Recognition of an acidic helical surface by a nanobody

The target, a bacterial ferritin-like diiron domain-containing protein, presents a helical surface crowded with glutamates, among which lie a few aliphatic side chains. A binder must cover these scattered nonpolar patches while leaving the neighbouring carboxylates either solvated or paired with a polar partner.

Target sequence: MTDLNRVYADEWLAHFYFLHAAHMVSGINSEEIAEVFKKSAADELGHAGKIAERIIQLGGVPVAKIEDLANISHMSKVTFPRDTSDLKGFIKVFLEAERSAIDSYNELLKKTHQKDIVTHELIEHILEDEVADEEEFENLLG

Starting nanobody: QVQLVESGGGLVQAGGSLRLSCAASGSIADVIKVGWYRQAPGKQRELVAAIFLEHKIKYADSVKGRFTLSRDNAKNTVYLQMNSLKPEDTAVYYCNVLLSRRYWGQGTQVTVSS

Structure prediction before any mutation:
Amino acid sequence: MTDLNRVYADEWLAHFYFLHAAHMVSGINSEEIAEVFKKSAADELGHAGKIAERIIQLGGVPVAKIEDLANISHMSKVTFPRDTSDLKGFIKVFLEAERSAIDSYNELLKKTHQKDIVTHELIEHILEDEVADEEEFENLLG
Amino acid sequence: QVQLVESGGGLVQAGGSLRLSCAASGSIADVIKVGWYRQAPGKQRELVAAIFLEHKIKYADSVKGRFTLSRDNAKNTVYLQMNSLKPEDTAVYYCNVLLSRRYWGQGTQVTVSS
Repeated sequence: MTDLNRVYADEWLAHFYFLHAAHMVSGINSEEIAEVFKKSAADELGHAGKIAERIIQLGGVPVAKIEDLANISHMSKVTFPRDTSDLKGFIKVFLEAERSAIDSYNELLKKTHQKDIVTHELIEHILEDEVADEEEFENLLG
Repeated sequence: QVQLVESGGGLVQAGGSLRLSCAASGSIADVIKVGWYRQAPGKQRELVAAIFLEHKIKYADSVKGRFTLSRDNAKNTVYLQMNSLKPEDTAVYYCNVLLSRRYWGQGTQVTVSS
């Protein structure tokens, strides 16, 4: 339960950070990168929703207060480039965030193996999405 | 960390076959994703075939039915059997492993002549 609320908070902060970055990027090619970040923000929001549903199904309560999301999330210390035209700098921040998310979901996948098949299947699906995002960001950096 | 060495590339006529091997310096049994990518000159690197979490295999549409991905965990080796090769399969083929980080081999050239 504590682990589900942590990844729930991570998804919410990722959603917010992707939207923020999508608004901030500037310069040549920024429209394409902004669209990538907007799509990622939507995906993270979808993940947060599925995790919340599972927490409720397990008899828990998803974190309700925004400050509590920030306190428990691994993403509370994300810092973006001051130069909004540094598109690769923005992508590098999210690449590292995706790698951190992959580690978190892989550990949770191991904890749910043969103990909670419904949570295990959900986490595997989300992990596959995070791996695809990591690959996309790595490719953009060349 | 993990070192990856590809082998088995070369020149082959269209319709021919090649088998690529990727030897890893460490265990690949518990990796998140392992597989093969390729990059033709002037093109972006693309997925050819990969195994996700030991059991989900995905192939690019362009190679389905012609290429077969397999692995031998005892030998820490991943194989790509490439049959019915076409000139458009010409590329450098890279082995890739995802753990907490992504590791790439140096690549092996595959050239398919008409």

All structures and outcomes here are computed: each verdict comes from a predicted complex, and none from an assay. Residues are numbered sequentially along each chain, without an antibody numbering scheme. Each variant is compared with the parent sequence, meaning the best design so far.

1. H to K at position 55, in CDR2, replaces a histidine that only grazes target E124. The variant is predicted to bring neither gain nor loss, and the parent keeps H55. The lysine lies against E124 and forms a salt bridge with it, but the ion pair may do little more than repay the cost of shedding water.

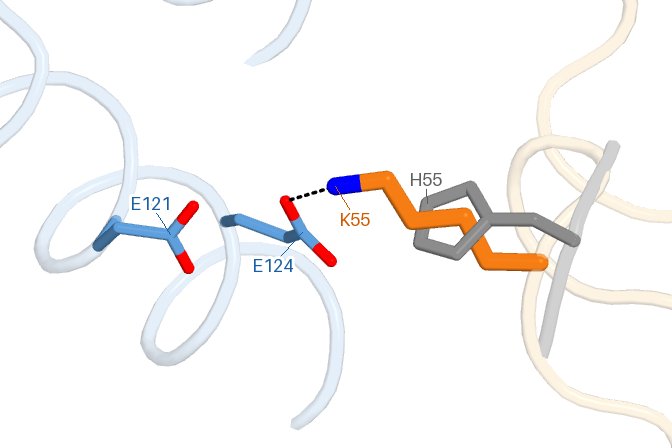
H to K at binder position 55 near target E121 and E124, with the old side chain gray, the new one orange and target residues blue. Each close-up shows one of several predicted models, with close polar atoms joined by dashes; only those that persist from model to model count as bonds in the text.

2. L to Y at position 98, in CDR3, replaces a leucine resting on target V131. With tyrosine in place, the binder is predicted to outbind the parent, and Y98 is carried forward. The ring packs against target I102 and E134 instead. Its length and flat face probably let it span a nonpolar side chain and the stem of a glutamate, with a hydroxyl that tolerates polar surroundings.

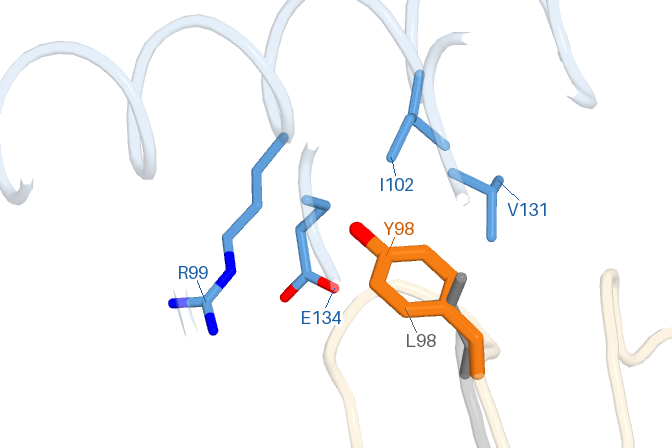
L to Y at binder position 98, with target R99, I102, V131 and E134.

3. E to T at position 54, in CDR2, alters a residue with no stable contact to the target. The modelled complex weakens sharply, and E54 stays. No reliable binding arrangement emerges, and the contacts do not explain why. A β-branched residue may disturb the turn of the loop.

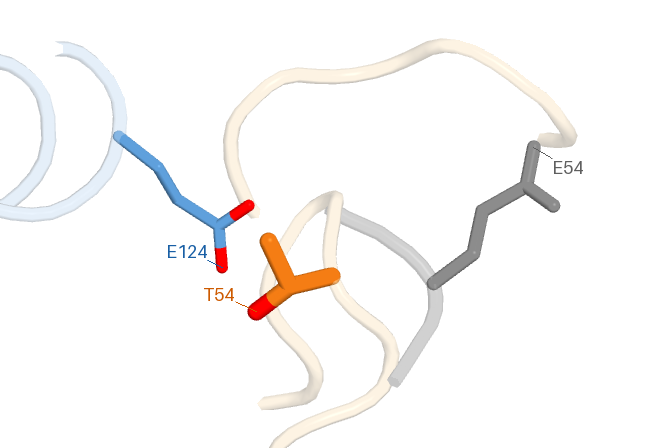
E to T at binder position 54, overlaid on the parent's pose, with target E124.

4. F to Y at position 52 adds a hydroxyl to a CDR2 ring that packs on target E124, L127 and E128. This makes for a far worse predicted binder and is discarded. The variant finds no convincing placement on the target. The ring may fit too closely to accommodate an extra oxygen that needs a hydrogen-bond partner.

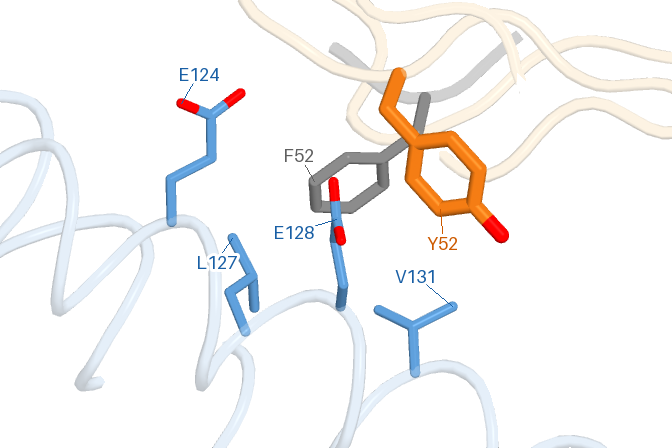
F to Y at binder position 52, with target E124, L127, E128 and V131.

5. F to I at position 52 exchanges the same ring, seated on target E124, L127 and E128, for a branched aliphatic group. The replacement severely impairs predicted binding, so F52 remains. Again the complex cannot be modelled with confidence. Together with the tyrosine result, this suggests a need for a flat, unsubstituted ring that hydrophobicity alone cannot meet.

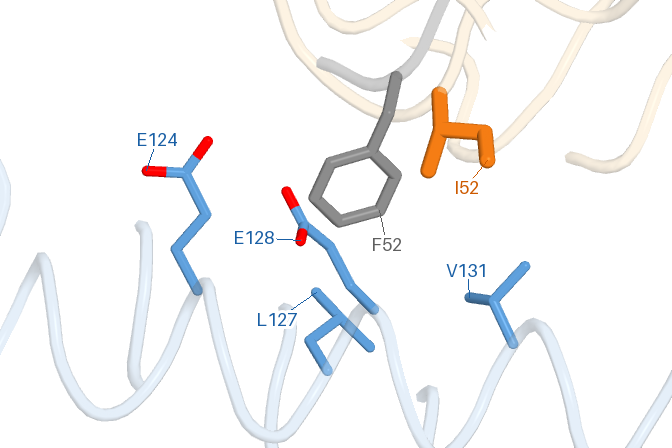
F to I at binder position 52, with target E124, L127, E128 and V131.

6. K to Q at position 33, in CDR1, neutralizes a lysine that touches target V131 and forms a salt bridge with target E135. The variant is predicted to bind better and becomes the parent sequence. Glutamine keeps the V131 contact, while the binder's framework R45 now pairs with target E135 and E138 and packs on N139. The binder's Y37 loses its hydrogen bond to E135, and its R102 lets go of E138. Removing the lysine plausibly frees E135 for an arginine able to engage two carboxylates.

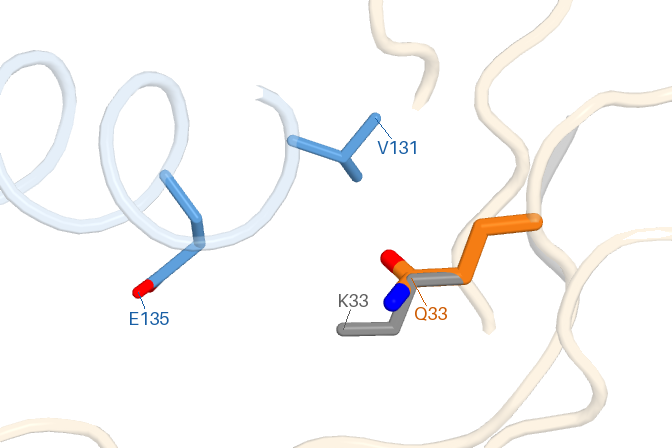
K to Q at binder position 33, with target V131 and E135.

7. Y to G at position 98 removes the side chain that covers target I102 and E134. With glycine in place, the binder is predicted to fall far short of the parent, which keeps Y98. No dependable pose is found. Lost packing is the likely cause, perhaps compounded by a more flexible CDR3.

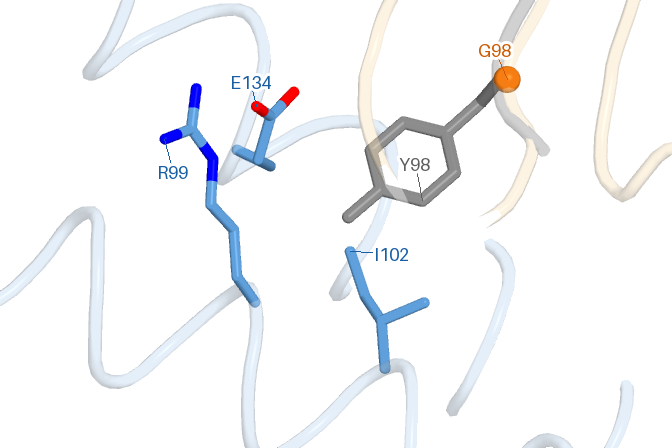
Y to G at binder position 98, overlaid on the parent's pose, with target R99, I102 and E134.

8. V to A at position 31 trims a CDR1 residue that has no lasting contact with the target. The modelled complex holds about as well as before, and V31 is retained. Alanine makes no steady contact either, so the two deleted methyl groups seem to contribute little to recognition.

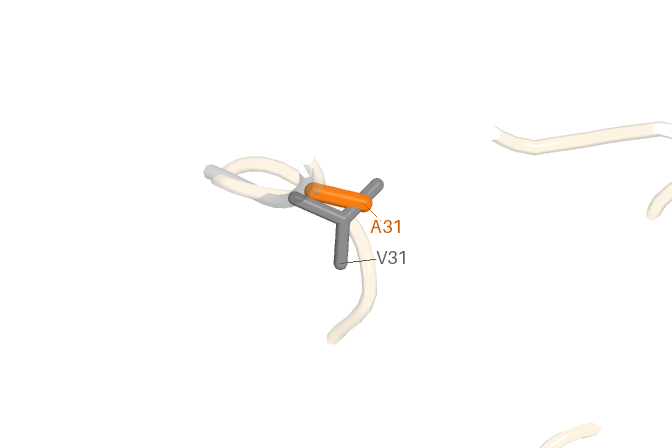
V to A at binder position 31, with no target residue close enough to be drawn.

9. Y to V at position 98 puts a short, branched side chain in place of the ring on target I102 and E134. The result is a worse predicted binder, and it is set aside. Valine contacts only target V131, apparently lacking the reach of tyrosine. The binder's Q33 leaves V131, and R45 loses target E135 and N139. New polar links, from binder Y37 and R102 to E135 and from K58 to target E128, do not appear to compensate.

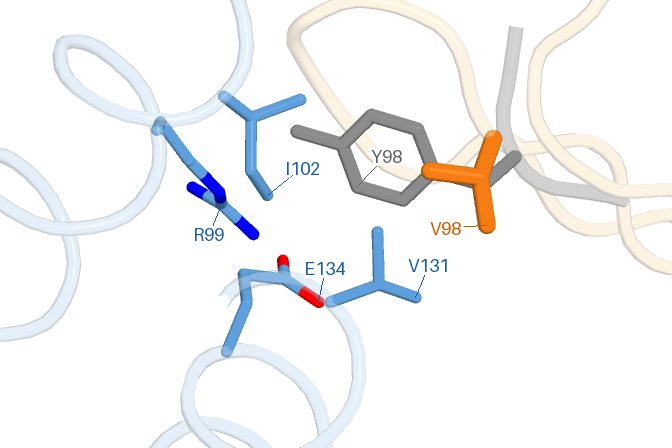
Y to V at binder position 98, with target R99, I102, V131 and E134.

10. L to G at position 53 deletes a CDR2 side chain that lies against target L109 and E124. The replacement has little effect on predicted binding, and the parent keeps L53. Glycine makes no persistent contact; binder F52 also slips off target E124 and L127, and H55 loses a hydrogen bond to E124, while W104 gains packing on target E135. The contacts do not account for this tolerance, though they show that a visible contact can be dispensable.

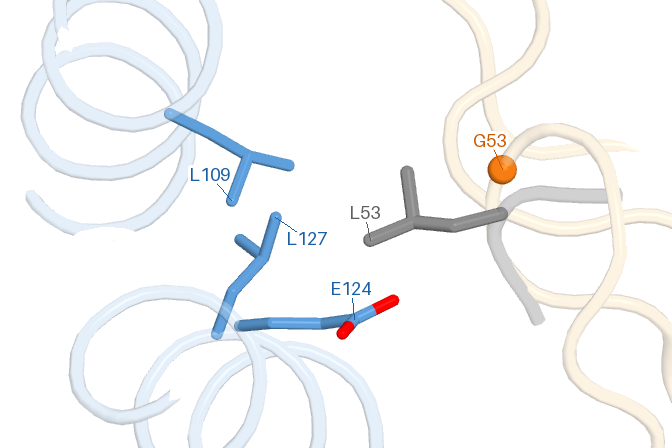
L to G at binder position 53, with target L109, E124 and L127.

11. H to K at position 55 returns in a parent that now carries Q33 and Y98, where the histidine hydrogen-bonds to target E124. The variant is again predicted to bind about as well, and H55 stays. Lysine forms a salt bridge with E124, and binder W104 gains contact with target E135. One polar link to the carboxylate seems roughly as useful as the other.

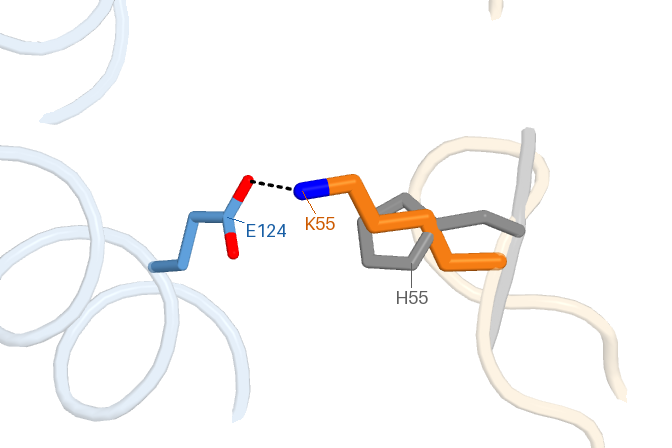
H to K at binder position 55, with target E124.

12. I to P at position 32, in CDR1, replaces an isoleucine packed on target N106. With proline in place, the binder is expected to underperform the parent by a wide margin, so I32 is kept. Proline touches target I102 instead. Binder F52 loses target E124 and L127, and L53 loses E124, while Y98 gains target R99 and W104 gains E135. Similar CDR2 losses are tolerated in variant 10, so the likelier causes are the missing N106 contact or proline's constraint on the backbone.

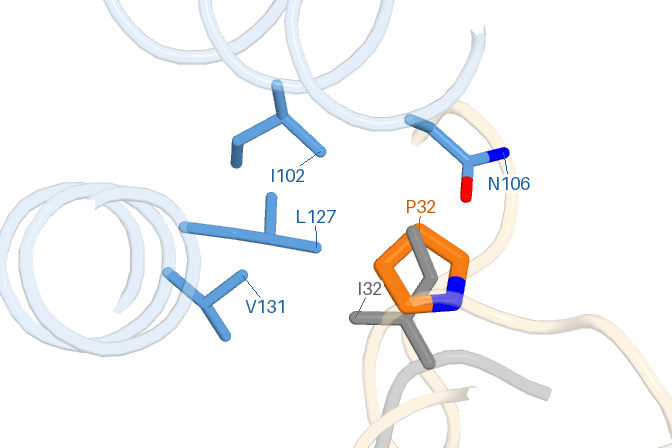
I to P at binder position 32, with target I102, N106, L127 and V131.

13. K to L at position 58, in CDR2, replaces a lysine that merely brushes target E128. The modelled complex strengthens, and L58 joins the parent sequence. Leucine packs on E128, while binder K56 stops packing there and W104 gains contact with target E135. A glutamate has two methylene groups beneath its charge, and a compact nonpolar side chain may cover them better than a mobile lysine does.

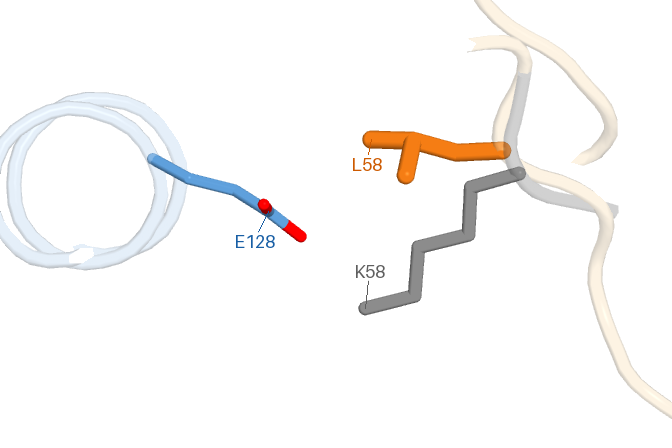
K to L at binder position 58, with target E128.

14. L to H at position 58 substitutes a polar ring for the leucine on target E128. This makes for a worse predicted binder, and L58 stays. Histidine holds no steady contact, and binder K56 resumes packing on E128. As with lysine, a polar side chain seems less suited to covering the glutamate's stem.

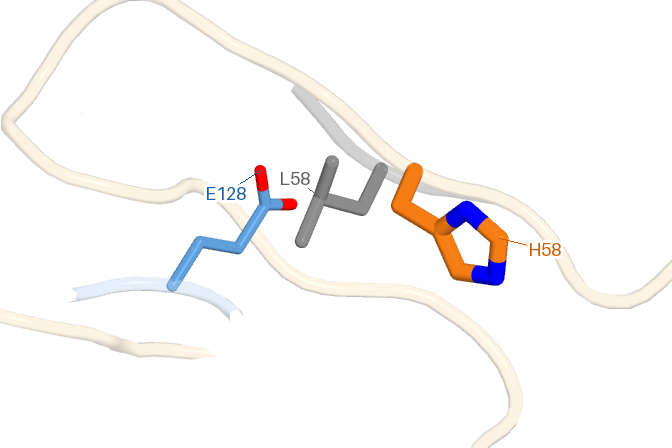
L to H at binder position 58, with target E128.

15. Y to L at position 98 restores the starting residue in place of the ring on target I102 and E134. In this parent, the replacement greatly impairs predicted binding and is rejected. Leucine returns to target V131. Binder R45 loses target E135 and N139, and L58 loses E128, although Y37 regains its hydrogen bond to E135. The resemblance to the valine variant suggests that tyrosine also helps hold the binder in an orientation that supports these other contacts.

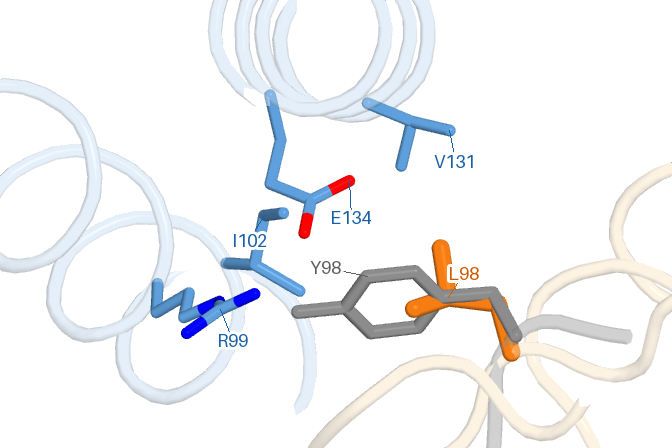
Y to L at binder position 98, with target R99, I102, V131 and E134.

The best design is variant 13, which combines K to Q at position 33, K to L at position 58 and L to Y at position 98. Its interface is modelled with confidence, and it is predicted to bind far better than the starting nanobody.

Final sequence: QVQLVESGGGLVQAGGSLRLSCAASGSIADVIQVGWYRQAPGKQRELVAAIFLEHKILYADSVKGRFTLSRDNAKNTVYLQMNSLKPEDTAVYYCNVYLSRRYWGQGTQVTVSS

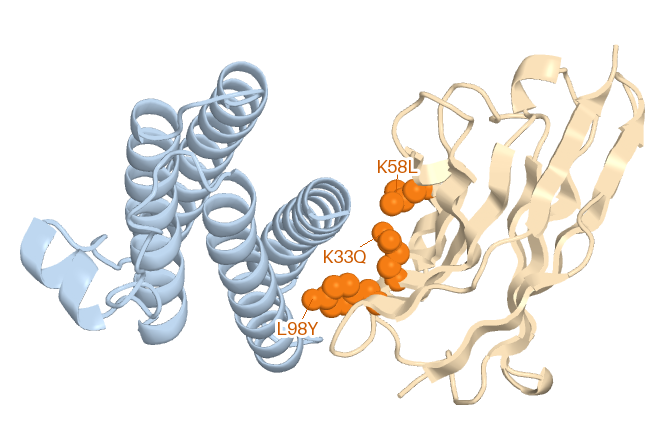
The whole final complex, with the target pale blue, the binder pale orange and the side chains that differ from the start shown as orange spheres.

For this target, the predictions favor two aromatic anchors on the binder: phenylalanine at 52 on target L127 and E128, and tyrosine at 98 across target I102 and E134. They also favor leucine at 58 against target E128, neutral glutamine at 33, and retention of I32 on target N106 and of E54 in the CDR2 loop. Binder R45 pairs with target E135 and E138, R102 with E134 and K56 with E128, while Y37 and W104 add packing, although none of these five is tested by replacement. Positions 31, 53 and 55 tolerate the changes tried.

The predictions disfavor tyrosine or isoleucine at 52, glycine or the aliphatic residues tried at 98, proline at 32, threonine at 54 and histidine at 58. Despite the acidity of the site, lysine brings no predicted advantage at 33, 55 or 58, so side chains that fit the surface are a better guide here than positive charge alone.